Mutations in a nanobody directed at a recombinase catalytic domain

The surface covered by this nanobody is a largely hydrophobic patch of helices and adjoining strands, bordered by charged residues. It belongs to a resolvase/invertase-type recombinase catalytic domain-containing protein from Erysipelotrichales. All structures and binding outcomes described here were computational predictions, and none was measured.

Target sequence: MKNSLKVWIHCRVSNEHERYLLNYQKKKLLHLVNHSNLRVIGISSEVSKGTNPHSREISTMKTYAKRKEIDAILVYDPTRILVYDDMFAEFKMYCEMNDVVVISLQEIETSFQSFMLSK

Starting nanobody: EVQLAESGGGLVEPGGSLRLSCAASGRGFILIAMGWGRQAPGKQRELVATISVSGRTEYVDSVKGRFTISRDNAKNTVYLQMNSLKPEDTAVYYCNALSASASRGISVSWGQGTQVTVSS

The predicted pose of the binder on its target:
Amino acid sequence: MKNSLKVWIHCRVSNEHERYLLNYQKKKLLHLVNHSNLRVIGISSEVSKGTNPHSREISTMKTYAKRKEIDAILVYDPTRILVYDDMFAEFKMYCEMNDVVVISLQEIETSFQSFMLSK
Amino acid sequence: EVQLAESGGGLVEPGGSLRLSCAASGRGFILIAMGWGRQAPGKQRELVATISVSGRTEYVDSVKGRFTISRDNAKNTVYLQMNSLKPEDTAVYYCNALSASASRGISVSWGQGTQVTVSS
Repeated sequence: MKNSLKVWIHCRVSNEHERYLLNYQKKKLLHLVNHSNLRVIGISSEVSKGTNPHSREISTMKTYAKRKEIDAILVYDPTRILVYDDMFAEFKMYCEMNDVVVISLQEIETSFQSFMLSK
Repeated sequence: EVQLAESGGGLVEPGGSLRLSCAASGRGFILIAMGWGRQAPGKQRELVATISVSGRTEYVDSVKGRFTISRDNAKNTVYLQMNSLKPEDTAVYYCNALSASASRGISVSWGQGTQVTVSS
């Protein structure tokens, strides 16, 4: 437990017709966690446009970050948090100031591919 | 910052086997991938094998079928089983890790290296 990083998983889709993709995002993120020494503290899902930086889900993650109850937030891609780059950057900065890494499967895959191509 | 400790190198005859291991330690990071690179005298370092956190593996062509990378998820440890060793496999083998942290973002770390020598 002491060496396990505490993670929050967040999933979002833009409309009700895409709700089935919430399970897809969740399964992909849990697959990552299950192959790592990580502990899931919570999972949030929402159907929303991703334009409200004060939504219940965003506020909950910020609260957990401020209280040092999580070490990381995992998402499928950055737009699952907030669709506007400046709003996402503000959210990410808030988490990082509280020692919480915000990372996506998209960034992980891109970084892995770049790493493989460098040699 | 992630710290990497390699072990398992040594001297072996052609056709022999060695098993390298590397443990990742430290605080405040998520491992994305771990792997091995090698550097022979007078040559550039090359990636040898990589394993992602999801279990995907990649190998440089010259070691495919002879080397196997694996990991122990609970210990943040990666292993390289090296079979059918050839003199051209002689190099310093370095563990590497691709990781993410709040302070450094996504970054690569390398270990100190362990010598593998394949010779008669």

Numbering is sequential along each chain and follows no antibody scheme. In the starting model, binder Ala33, Thr50 and Leu98 gathered around the target helix bearing Phe112 and Phe115, while framework Arg71 and Asn73 hydrogen-bonded to the backbone of target His35. All mutations were in the binder, and each mutant was compared with its parent, the best design at that point.

Ser101Gly and Ile106Leu altered CDR3, where the serine grazed target Val101 and the isoleucine lay against target Ile103, Glu107 and Ser111. Predicted affinity fell. Leu106 retained only Ser111, suggesting that its branching fitted less well, although the glycine may also have loosened the loop.

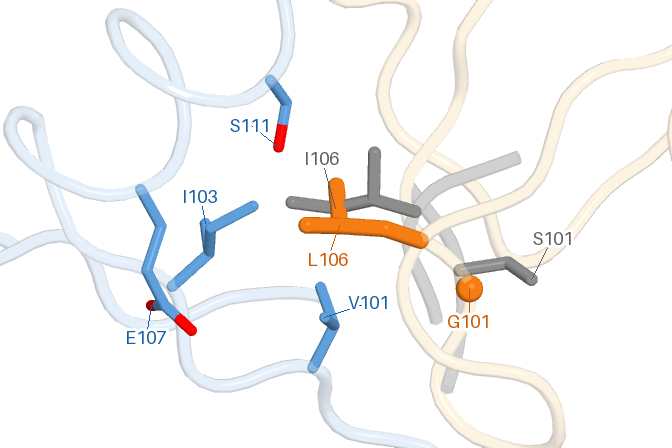
Ile106Leu and Ser101Gly near target Val101, Ile103, Glu107 and Ser111, with old side chains gray, new ones orange and target residues blue. Only one of the repeated predictions is pictured each time, with dashes for its possible hydrogen bonds; some don't hold up in repeat predictions, and the text doesn't count them.

Glu58Thr changed a CDR2 contact with target Met116, and Ala102Ser a CDR3 contact with target Glu96 and Asp99. The pair was predicted to be tolerated, without gain, and was not retained. Both residues kept their partners, and Ser102 added target Val100, apparently to little effect.

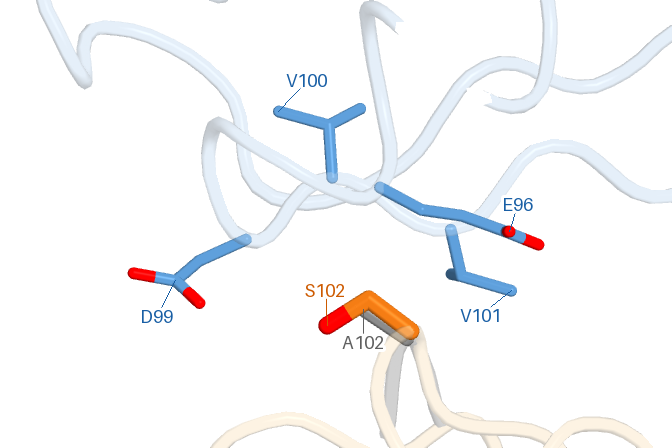
Ala102Ser beside target Glu96, Asp99 and Val100.

Ile30Thr replaced a CDR1 residue resting on target Ala72 and Val101, while Ser52Thr enlarged a CDR2 residue against target Phe112. The predicted loss was large, and the binder could not be placed reliably. Lost hydrophobic surface or crowding at Phe112 could have been responsible.

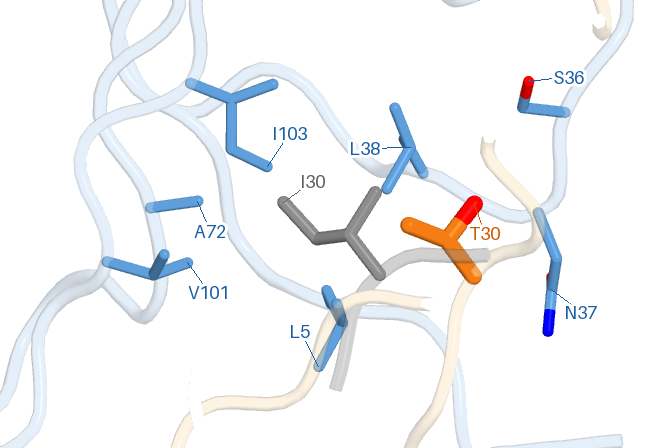
Ile30Thr among target Leu5, Leu38, Ala72, Val101 and Ile103.

Glu58Thr, beside target Met116, was next combined with Leu98Tyr, at a CDR3 leucine touching target Ser111, Phe112 and Phe115. This mutant was far inferior by the score and gave no dependable binding geometry. Since Thr58 had been tolerated earlier, the likelier cause was a tyrosine too large or polar for this central site.

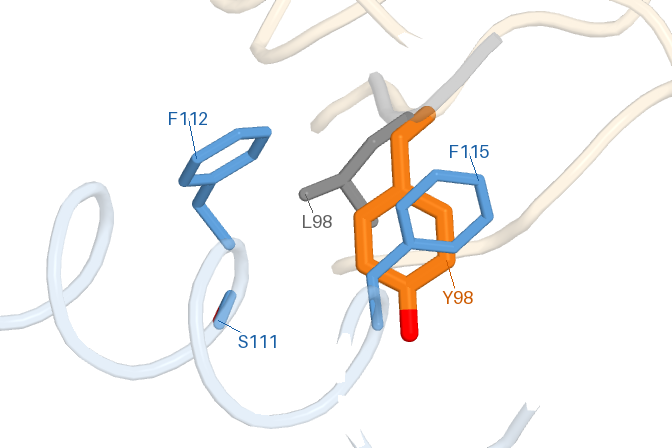
Leu98Tyr with target Ser111, Phe112 and Phe115.

Val108Leu lengthened a CDR3 side chain lying on target Phe115. Predicted affinity was essentially unchanged, and the parent stood. Leucine made the same contact, so its extra carbon seemed to add nothing useful.

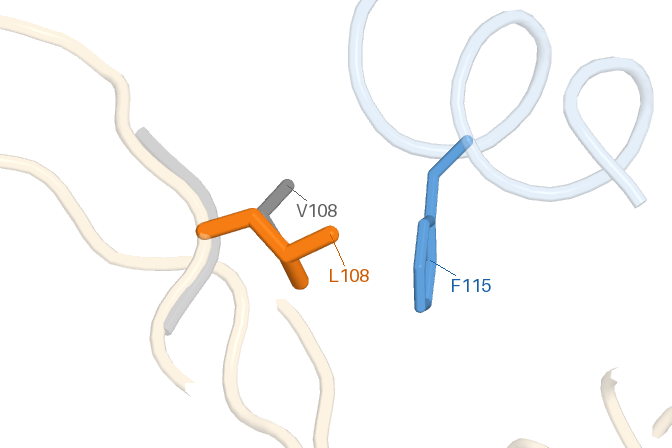
Val108Leu beside target Phe115.

Arg56Tyr replaced a CDR2 residue that had no persistent target contact. The mutant performed like the parent in silico and was set aside. The tyrosine reached target Phe112, but may have buried little more of a ring that other binder residues already covered.

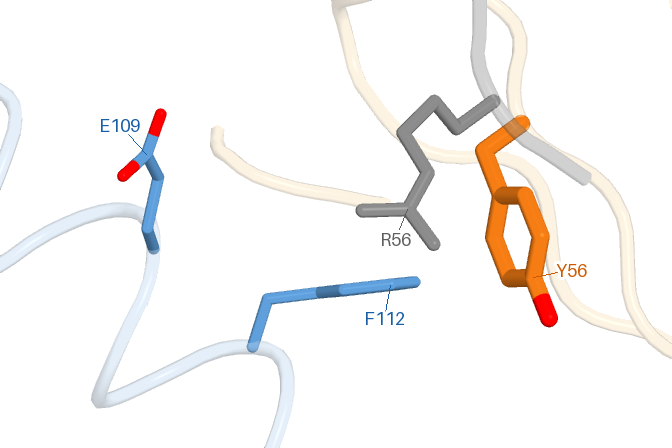
Arg56Tyr near target Glu109 and Phe112.

Thr50Ile, in CDR2 against target Phe112, Phe115 and Met116, was paired with Ile106Phe, against target Ile103, Glu107 and Ser111. Neither gain nor loss was predicted, and the parent was kept. Ile50 preserved the threonine's contacts, while Phe106 exchanged target Ile103 for Ile108. The added bulk seemed to rearrange the packing without improving it.

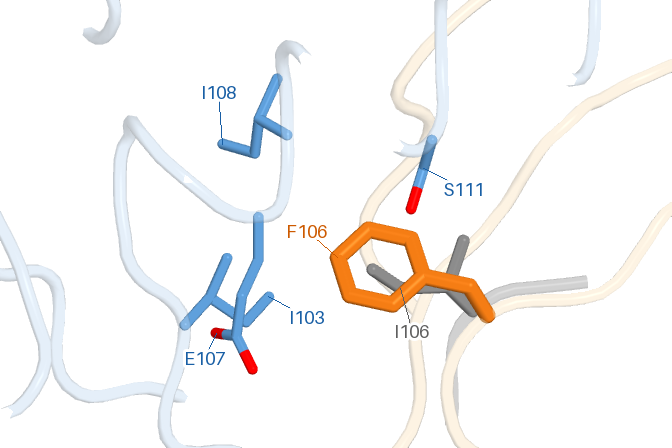
Ile106Phe among target Ile103, Glu107, Ile108 and Ser111.

Ala102Ser, next to target Glu96 and Asp99, was then joined by Ile106Pro, at the isoleucine spanning target Ile103, Glu107 and Ser111. The mutant underperformed in silico. Pro106 lost Ile103, Ser102 lost Glu96, and binder Asn73 lost its hydrogen bond to target His35. With Ser102 previously tolerated, distortion of the loop by proline was a plausible cause.

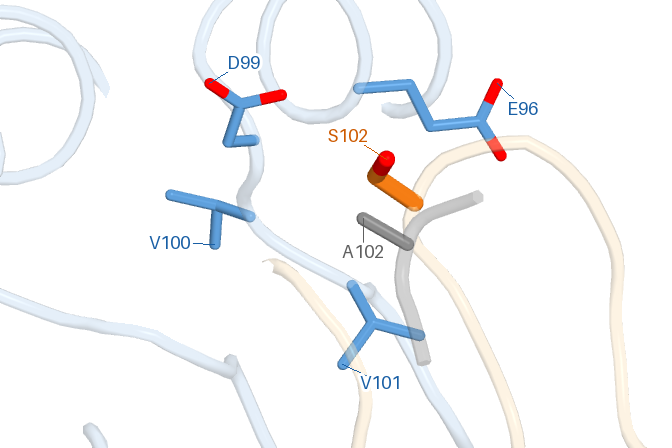
Ala102Ser with target Glu96, Asp99, Val100 and Val101.

Asn96Ala shortened a CDR3 residue touching target Phe115, and Ala102Tyr enlarged the one touching target Glu96 and Asp99. Together they were predicted to be damaging. Ala96 still met Phe115, whereas Tyr102 kept only Asp99. Either the missing polar group or the bulky ring may have been unfavorable.

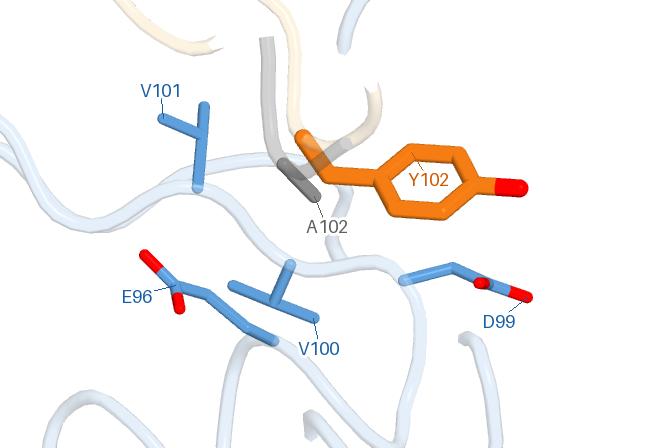
Ala102Tyr near target Glu96 and Asp99.

Ser54Phe replaced a CDR2 serine that only brushed target His31 and His35, and Asn96Asp put a charge on the residue beside target Phe115. Predicted affinity rose, and this mutant became the parent. Phe54 lay against target His31 and Leu32, while Asp96 kept Phe115 and formed a salt bridge with target Lys119. Aromatic burial and charge pairing could both have contributed.

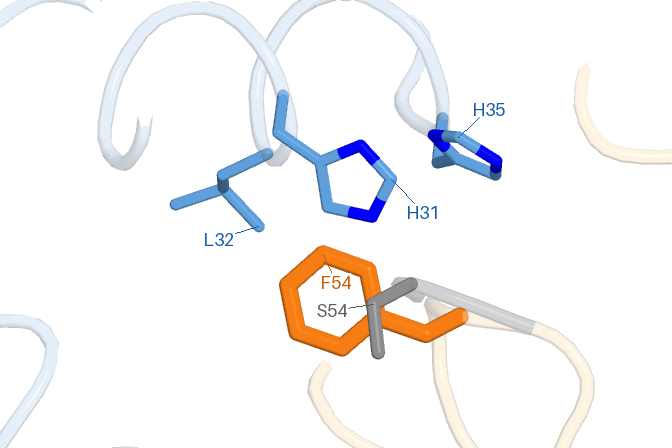
Ser54Phe with target His31, Leu32 and His35.

Met34Leu, at a CDR1 position without lasting target contact, accompanied Ile106Phe, whose isoleucine now touched target Ile103 and Ser111. The mutant was inferior to the new parent by the score. Phe106 again met target Glu107, Ile108 and Ser111. Because that arrangement had been tolerated before, Leu34 may have disturbed the nanobody's own core, though the background also differed.

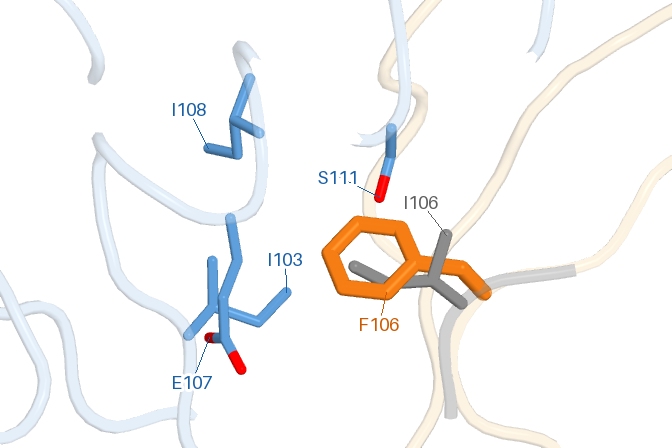
Ile106Phe beside target Ile103, Glu107, Ile108 and Ser111.

Gly28Ile in CDR1 and Ser101Ile in CDR3 enlarged residues that skimmed target Leu5 and Val101, respectively. Predicted affinity fell sharply. The binder adopted a different orientation, with Ile28 on Val101 and Ile101 lacking a stable partner. At least one of the larger side chains was probably incompatible with the earlier fit.

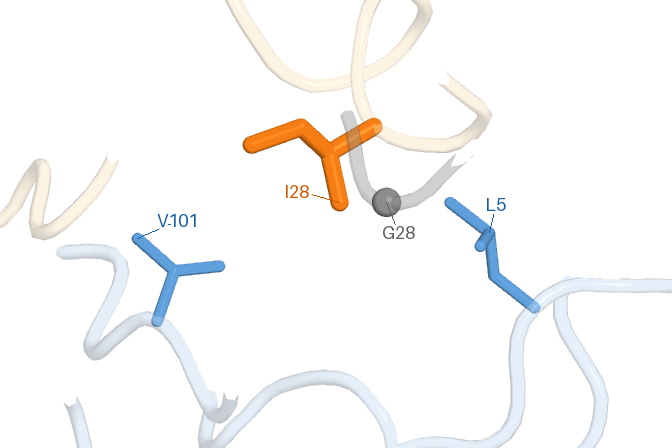
Gly28Ile with target Leu5 and Val101.

Phe29Leu changed a CDR1 residue in marginal contact with target Leu5, and Val108Glu changed the valine on target Phe115. This mutant outperformed the parent in silico and replaced it. Leu29 remained marginal, while Glu108 kept Phe115 and paired with target Lys119; a salt bridge from binder Arg56 to target Glu109 disappeared. The new charge pair may have helped, but so may a smaller residue in CDR1.

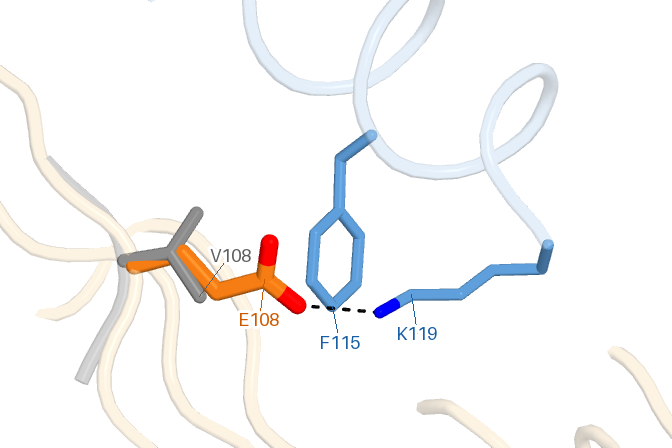
Val108Glu beside target Phe115 and Lys119.

Ile32Leu and Ile106Leu moved the branch points of two side chains, the first in CDR1 on target Ile108 and the second on target Ile103, Glu107 and Ser111. A large predicted loss followed. Leu32 added target Phe112, but Leu106 lost Ser111, and binder Arg71 no longer bonded to target His35. Shape appeared to matter, since hydrophobicity had scarcely changed.

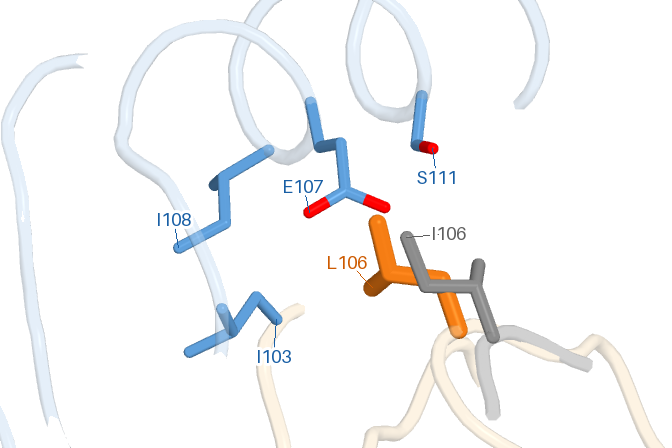
Ile106Leu among target Ile103, Glu107, Ile108 and Ser111.

Asp96Asn neutralized the residue contacting target Phe115 and Lys119, while Ile106Thr placed a smaller, polar residue at the contact with target Ile103, Glu107 and Ser111. The combination was predicted to be severely damaging. Asn96 made no salt bridge, Thr106 only grazed Glu107 and Ser111, and the hydrogen bond from binder Arg71 was again lost. Either mutation could have driven the decline.

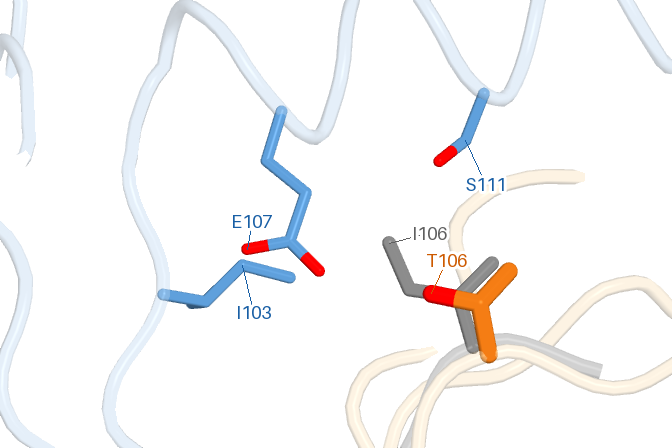
Ile106Thr near target Ile103, Glu107 and Ser111.

Gly28Ile was then made alone, at the glycine bordering target Leu5. The mutant was superior by the score and became the parent. Ile28 itself hardly touched the target, but binder Arg27 formed a salt bridge with target Asp71, and binder Leu29 settled onto target Leu5 and Leu38. Replacing the flexible glycine probably reshaped CDR1, outweighing the loss of contacts from binder Arg71 and Ala102. This cast suspicion on Ser101Ile in the earlier pair, although the parent had since changed.

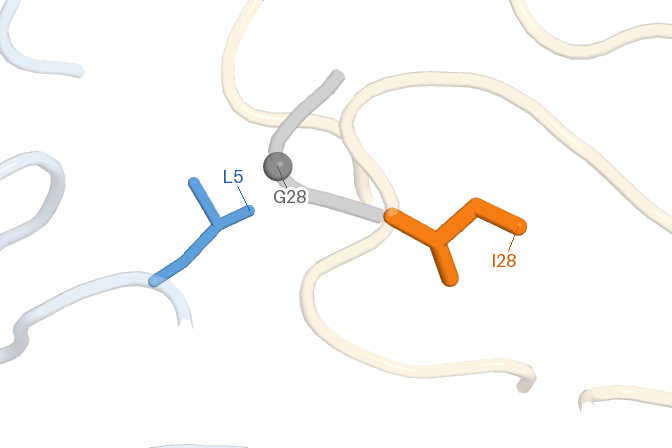
Gly28Ile near target Leu5, with the old binder superimposed on the new pose.

Thr50Ile, at a residue now touching target Met116, was combined with Asp96Gln, at the contact with target Phe115 and Lys119. Predicted affinity held level, and neither mutation was kept. Ile50 added Phe115 and Lys119, and Gln96 replaced the salt bridge with a hydrogen bond. A neutral partner may suffice for the lysine, or the extra packing may have compensated.

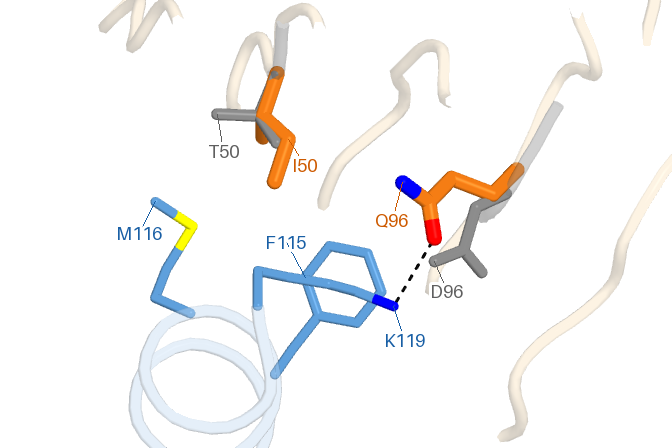
Thr50Ile and Asp96Gln with target Phe115, Met116 and Lys119.

Glu108Leu removed the other carboxylate paired with target Lys119, on a side chain that also touched target Phe115. The change was predicted to be tolerated, and the parent remained. Leu108 kept only the Phe115 contact. The salt bridge thus seemed dispensable here, perhaps because binder Asp96 still engaged the lysine.

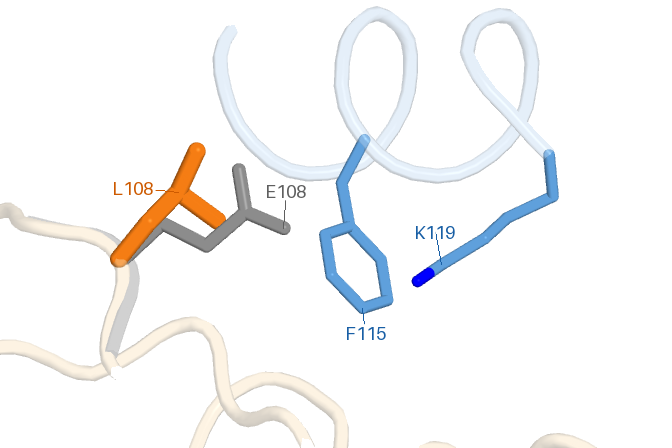
Glu108Leu beside target Phe115 and Lys119.

Ile28Trp and Ile30Leu altered CDR1, where the first residue brushed target Leu5 and the second now rested on target Leu32. The mutant greatly underperformed in silico. The binder shifted, leaving Trp28 without a regular partner and Leu30 on target Leu5, Val101 and Ile103. Binder Arg27 lost its salt bridge and Leu29 left target Leu5 and Leu38, suggesting that one or both mutations upset the loop's conformation.

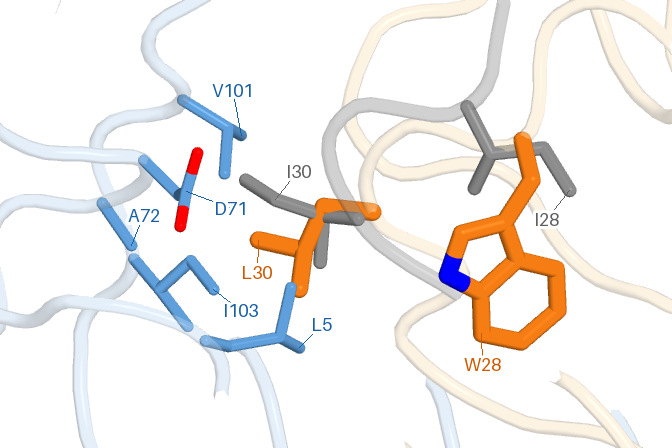
Ile30Leu and Ile28Trp near target Leu5, Asp71, Val101 and Ile103, with the old binder superimposed on the new pose.

The best design overall carried Gly28Ile, Phe29Leu, Ser54Phe, Asn96Asp and Val108Glu. It was far superior to the starting nanobody by the score, and its interface was modelled with confidence.

Final nanobody: EVQLAESGGGLVEPGGSLRLSCAASGRILILIAMGWGRQAPGKQRELVATISVFGRTEYVDSVKGRFTISRDNAKNTVYLQMNSLKPEDTAVYYCDALSASASRGISESWGQGTQVTVSS

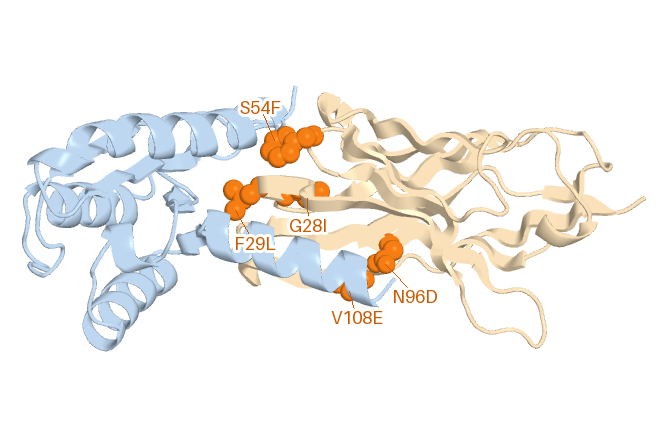
The final complex, with the target pale blue, the binder pale orange and side chains that differ from the start as orange spheres.

The predictions favored a binder that covered target Ile108, Ser111, Phe112 and Phe115 with closely fitting aliphatic side chains, supplied by Ile32, Ala33, Leu98 and Ile106. No mutant replacing binder Ile106 improved on its parent, although each also carried another mutation. Around this center, the models favored an aromatic residue at binder position 54 against target His31 and Leu32, together with an acidic or possibly hydrogen-bonding residue at position 96 for target Lys119. Binder position 108 accepted either glutamate or an aliphatic residue on target Phe115. In CDR1, isoleucine at position 28 appeared to help present Arg27 to target Asp71 and Leu29 to target Leu5 and Leu38.

Extra hydrophobic bulk at binder positions 50 and 108, or tyrosine at 56, brought no predicted gain. On the evidence of paired mutations only, the predictions disfavored tyrosine at binder position 98 or 102, tryptophan at 28, and replacement of Ile30, Ile32, Ser101 or Ile106, even when an isoleucine merely became leucine.